# Shaping an antibody Fv against a bacterial acyl carrier protein

The starting design is an antibody Fv whose heavy chain (HC) and light chain (LC) sit together on a mostly helical face of a bacterial acyl carrier protein. All structures and binding effects here come from computation, not measurement.

Target sequence: MADKLTRDTLKAHLFEVFQKHAQGKVTVTESSHITGDLGVDSLAVMEIVAELEDRYDMSFPDEELPKIRTVGDVIATLAKRLEADGRLA

Starting design: VH: EVQLQQSGVELVRAGSSVKMSCKASGYTYTSYRMNWVKQRPGQGLEWIGYNLVGADYTTYNEKFKGKTTLTVDKSSNTAYMQLRSLTSEDSAVYFCARPDSEFLIPNLLYWGQGTTLTVSS VL: DIQMTQIPSSLSASLGDRVSISCRASQDIYKAVNWYQQKPDGTIKLLIYFAKYLQSGVPSRFSGSGSGTDYSLTISNLEQEDIATYFCQQTLSTPFTFGGGTKLEIK

Numbering runs sequentially along each chain and follows no antibody scheme. In the middle of the interface, HC L104 of CDR3 lies against the hydrophobic target residues I34, V45, L65 and I68. Beside it, HC E102 meets target H33 and HC F103 meets target R69, while HC L52 covers target G36 and G39. LC L92 rests on target S42, L43 and M46, and LC F50 on target P66. Each candidate is made from the running best and compared with it.

## HC CDR3 and the flanking LC loops

Is HC S101P positive, negative or null for affinity?

Result: Negative, as predicted. HC S101 only grazes target R69, yet the proline candidate has no reliable bound pose. Proline restricts the backbone and removes an amide hydrogen, so it may distort the loop that presents the neighbouring contact residues. The starting design stays.

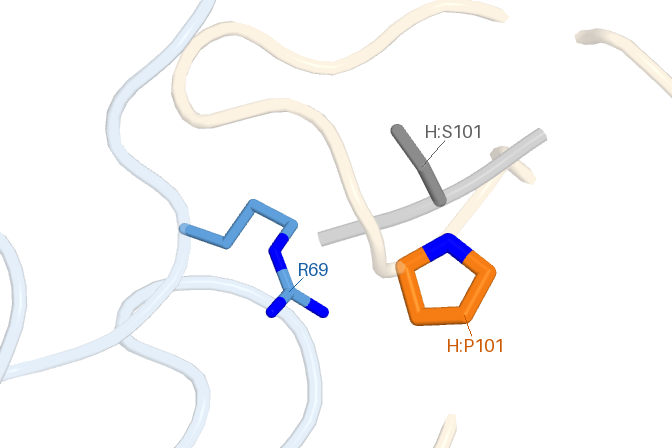
HC S101P near target R69, with the old side chain gray, the new one orange and target residues blue. The close-ups each come from a single predicted structure, whose polar contacts are dashed; the description keeps to bonds found in a majority of the models.

How does HC E102D + LC Y53F alter the interaction with the target?

Result: The modelled interaction is enhanced, and this candidate becomes the running best. Where HC E102 simply leaned on target H33, the shorter aspartate hydrogen-bonds to it and touches target R69. LC Y53 hardly reached target P66, whereas phenylalanine settles against target D62 and E63. LC K31 also gains a salt bridge to target D62. Both sites appear to fit more closely, but neither substitution can take the credit alone.

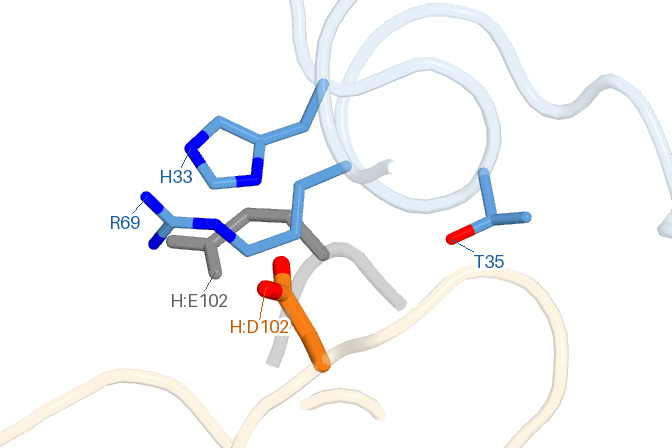
HC E102D with target H33, T35 and R69.

Does HC D102E + LC L92F favour or disfavour binding?

Result: It is predicted to disfavour binding strongly, and is dropped. In the running best, HC D102 hydrogen-bonds to target H33, while LC L92 touches target S42 and L43 and makes a backbone hydrogen bond with the latter. Larger side chains may disturb both arrangements, but without a dependable pose the cause is uncertain.

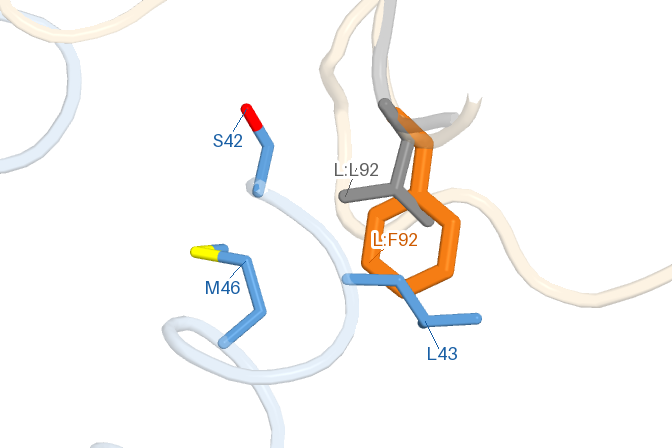
LC L92F, laid onto the earlier design's pose, with target S42, L43 and M46.

## Across the HC loops

How would you rate HC A55L for affinity: positive, negative or null?

Result: Negative, by computation, so alanine stays. HC A55 has no lasting contact, and leucine reaches target Q23 and L38. HC CDR3 gains contacts with target I34 and T35, but HC I105 loses target M46 and HC L104 loses target I68. Extra reach at the edge may come at the expense of the central hydrophobic fit.

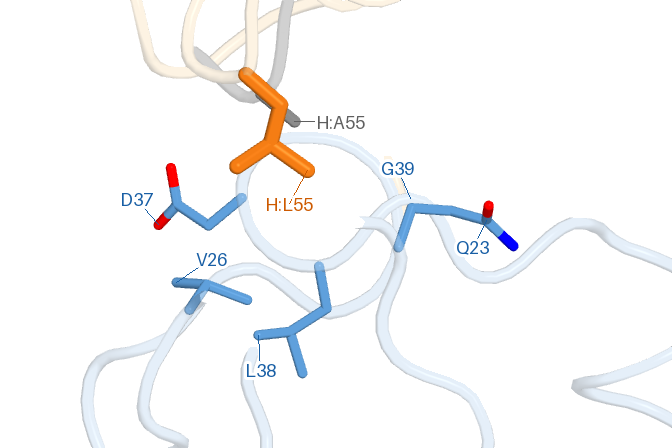
HC A55L, with the old binder laid onto the new pose, near target Q23, V26, D37, L38 and G39.

What does HC R33T + HC I105W do to the interaction?

Result: The predicted interaction is diminished, and neither substitution is kept. HC R33 skims target T35, and threonine likewise only skims target T35 and G36. Tryptophan keeps the contacts of HC I105 with target S42 and M46, adding a hydrogen bond to that serine and a contact with target L65. Despite further gains elsewhere, LC Y30 loses target M46. The contacts do not clearly explain the decline.

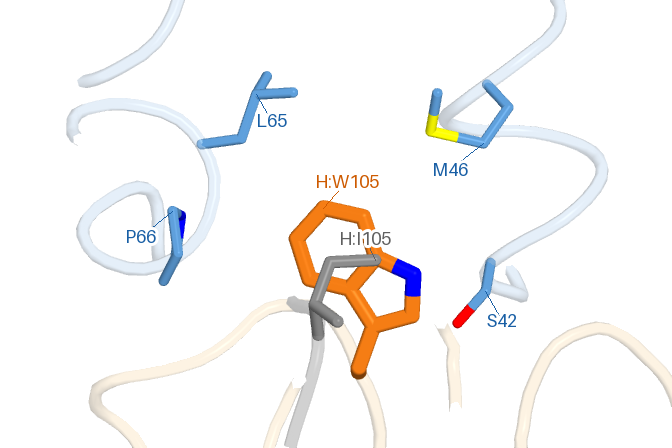
HC I105W with target S42, M46, L65 and P66.

## The hydrophobic patch and the LC rim

Is binding favoured or disfavoured by HC L104K + LC F50W?

Result: Strongly disfavoured in the prediction, so the pair is discarded. HC L104 had been nestled against target V45 and I68, and LC F50 against target D62 and L65. No trustworthy pose emerges afterwards. Burying lysine's charge among hydrophobic side chains is probably costly, and tryptophan may add crowding.

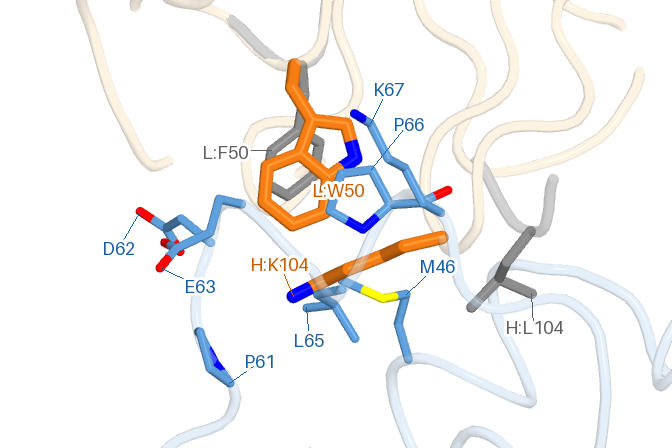
HC L104K + LC F50W, laid onto the earlier design's pose, with target residues including M46, D62, L65 and P66.

Would you call HC S101G + LC F50M positive, negative or null for affinity?

Result: Strongly negative, as modelled, and the running best stands. HC S101 makes no steady contact, but glycine could loosen its loop. Methionine removes the flat ring that LC F50 lays on target D62 and L65. Either could be responsible, and the candidate cannot be placed with confidence.

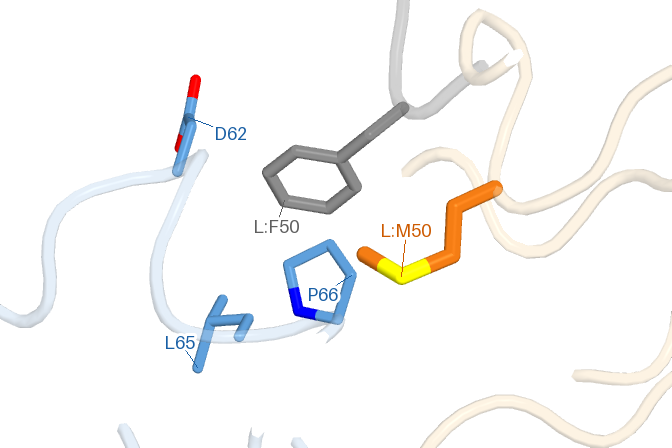
LC F50M with target D62, L65 and P66.

How does LC F53R + LC L92T change the interaction?

Result: The computed interaction is greatly diminished, and both substitutions are dropped. Arginine might seem a natural partner for target D62 and E63, but it replaces a ring that already lies against them. Threonine offers target S42 and L43 less nonpolar surface than leucine does. With no credible pose, these remain possible explanations only.

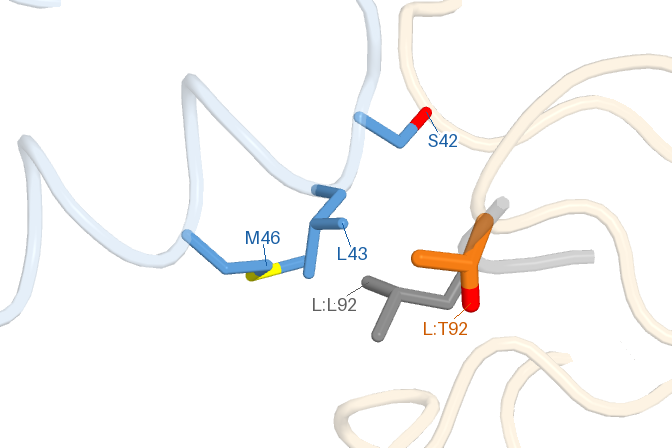
LC L92T with target S42, L43 and M46.

Does HC I105D favour binding, disfavour it or do neither?

Result: It is expected to disfavour binding strongly, so isoleucine stays. HC I105 sits against target S42 and M46, and the aspartate candidate finds no convincing pose. A carboxylate beside methionine would probably give up water without gaining a compensating charge partner.

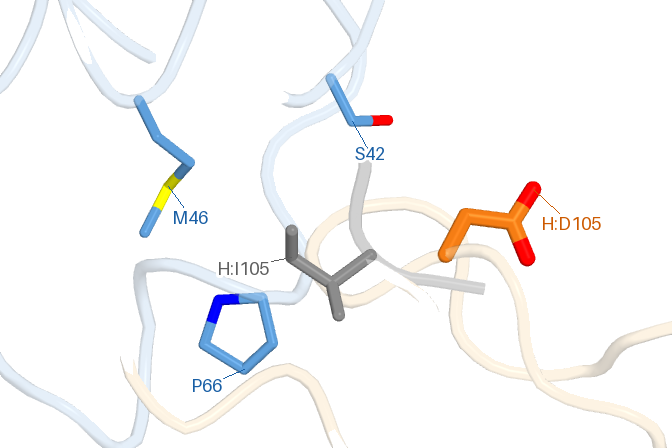
HC I105D, laid onto the earlier design's pose, with target S42, M46 and P66.

Is LC L92F on its own positive, negative or null for affinity?

Result: Negative in the prediction, and leucine is retained. Phenylalanine still touches target S42 and L43, but the backbone hydrogen bond with target L43 gives way to one with target S42, and HC I105 loses target M46. The ring seems to shift the local fit. The earlier pairing with HC D102E fared worse still, which suggests that the glutamate added a cost.

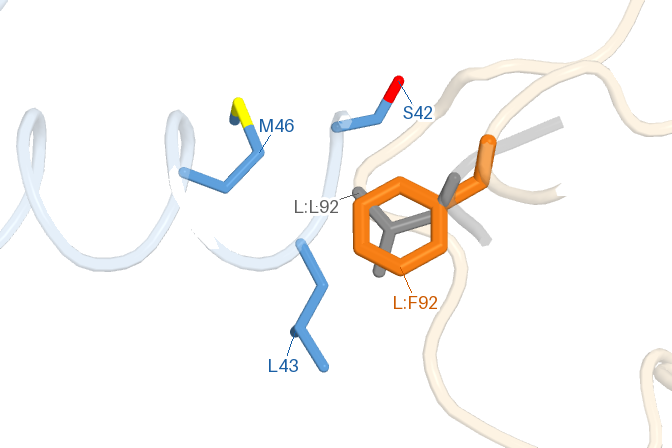
LC L92F with target S42, L43 and M46.

What effect does HC Y57E + HC L104Y have on the interaction?

Result: The predicted interaction is greatly diminished, and the candidate is set aside. HC Y57 has no stable contact in the running best, whereas HC L104 meets target V45 and I68. A bulky ring with a polar tip may not fit that hydrophobic site. No reliable pose is available, however, and the new charge at HC position 57 could also matter.

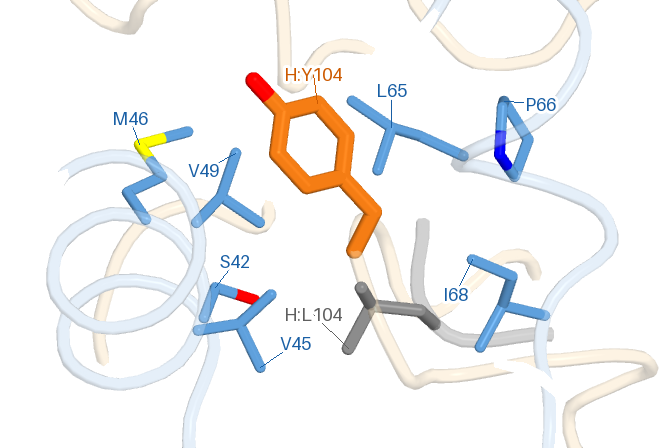
HC L104Y with target residues including V45, M46, L65 and I68.

## The surface around target I34, T35 and I68

Does HC L104I + LC A32V work for or against binding?

Result: It strongly favours predicted binding and becomes the running best. Isoleucine keeps leucine's contacts with target V45 and I68 and adds target I34, with backbone hydrogen bonds to target S42 and I68. HC D102 now rests against target H33 and gains a backbone hydrogen bond to target T35, although HC I105 loses target M46.

Isoleucine branches closer to the backbone than leucine, which may seat the loop more snugly. Neither alanine nor valine at LC position 32 holds a target contact, but valine could help indirectly, so the gain belongs to the pair.

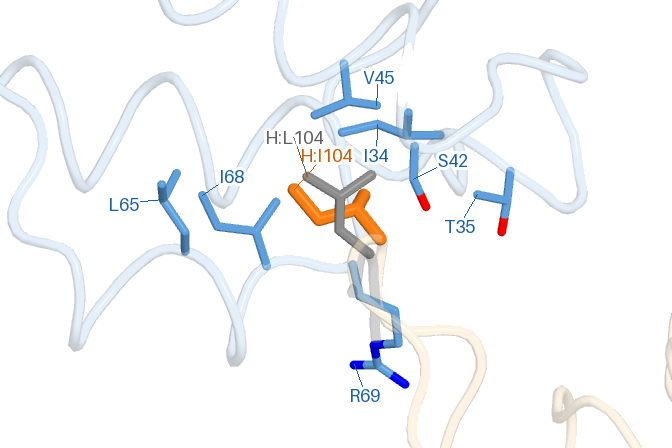
HC L104I with target residues including I34, S42, V45 and I68.

How is the interaction altered by HC I104L + LC F53H?

Result: It is greatly diminished in the model, and the pair is rejected. Leucine retains target V45 and the hydrogen bond to target S42, but loses target I34 and I68, including the backbone pairing. Histidine trades the contact of LC F53 with target D62 and E63 for a hydrogen bond to the backbone of target D62. Looser packing at either site could account for the drop.

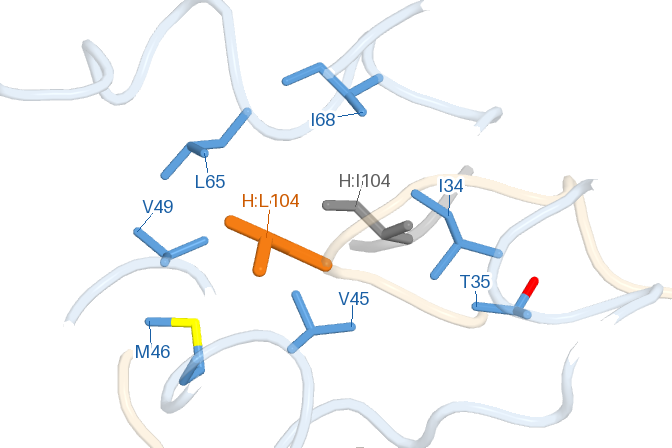
HC I104L with target residues including I34, V45, L65 and I68.

Should HC F103Y + LC K31N be rated positive, negative or null for affinity?

Result: Null, most likely, as predicted binding is about the same. The running best is unchanged. Tyrosine lies along target K67 and R69 just as phenylalanine does. Asparagine gives up the salt bridge and only brushes target D62. That bridge may be worth little, unless the two substitutions offset each other.

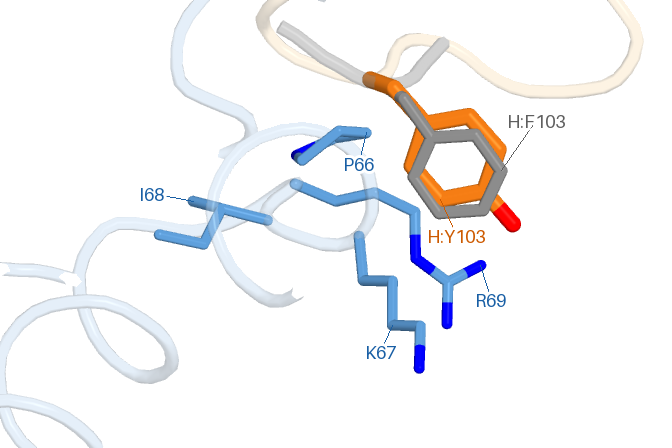
HC F103Y with target P66, K67, I68 and R69.

Does HC D102E + HC I104L favour or disfavour binding?

Result: It strongly disfavours computed binding and is not kept. Glutamate retains the backbone hydrogen bond to target T35, but leaves target H33 and touches G36 instead. Elsewhere, HC R33 loses target T35, HC L52 loses target G36 and HC F103 loses target K67. Leucine preserves isoleucine's contacts this time, so the longer acid is a plausible cause, though its effect is not isolated.

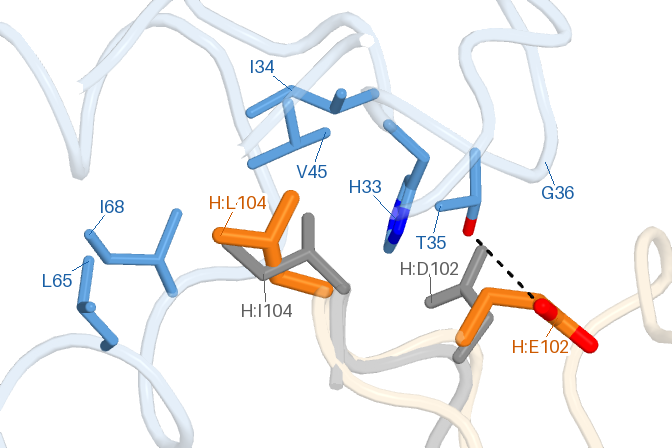
HC D102E + HC I104L with target residues including H33, T35, G36, V45 and I68.

Is HC L52F positive, negative or null for affinity?

Result: Positive, by prediction, and the substitution is carried forward. Leucine touches target G36, while phenylalanine spans target T35 and G36. HC A55 also comes into contact with target G36, although HC R33 loses target T35. Glycine leaves the target backbone exposed, and a flat ring plausibly covers that shallow surface well.

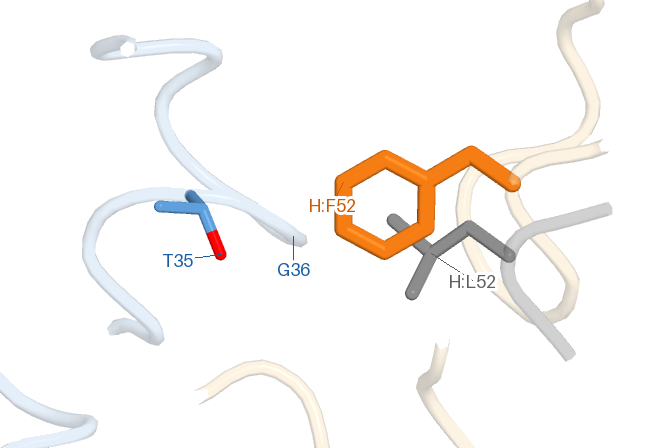
HC L52F with target T35 and G36.

## The whole interface

The overall best design carries HC L52F + HC E102D + HC L104I + LC A32V + LC Y53F. Its interface is modelled with confidence, and it is predicted to bind far better than the starting design.

Final design: VH: EVQLQQSGVELVRAGSSVKMSCKASGYTYTSYRMNWVKQRPGQGLEWIGYNFVGADYTTYNEKFKGKTTLTVDKSSNTAYMQLRSLTSEDSAVYFCARPDSDFIIPNLLYWGQGTTLTVSS VL: DIQMTQIPSSLSASLGDRVSISCRASQDIYKVVNWYQQKPDGTIKLLIYFAKFLQSGVPSRFSGSGSGTDYSLTISNLEQEDIATYFCQQTLSTPFTFGGGTKLEIK

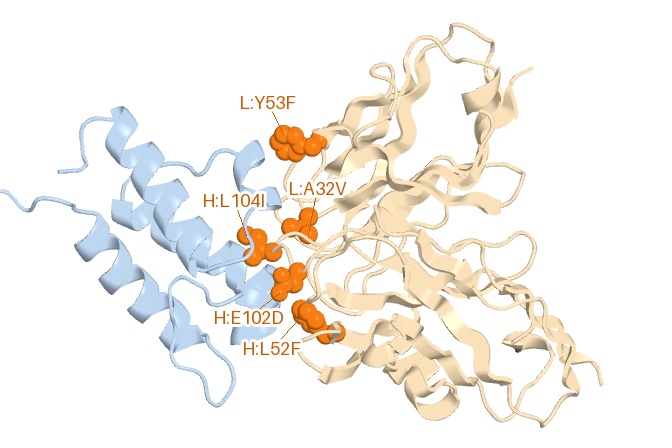
The whole final complex, with the target pale blue, the binder pale orange and the side chains that differ from the start as orange spheres.

At the centre, the predictions favour branched, nonpolar side chains. HC I104 fits against target I34, V45 and I68 while its backbone forms hydrogen bonds, and HC I105 ends up beside target L65 and P66. Around them, the favoured arrangement has a short acid at HC position 102 for target H33, a ring at HC position 52 over target T35 and G36, and phenylalanine or tyrosine at HC position 103 along target K67 and R69.

On the LC side, the predictions favour F50 and F53 against the target stretch from D62 to P66, and L92 with its backbone bond to target L43. LC V32 is best kept with HC I104, since they were gained together. Of the retained substitutions, only HC L52F was tested alone.

The predictions argue against charges or large rings at HC positions 104 and 105, proline or glycine at HC position 101, and extra bulk at HC position 55 or LC position 92, though several of these warnings rest on paired substitutions. Added contacts are no guarantee of better predicted binding, so judge each by what happens to the central fit.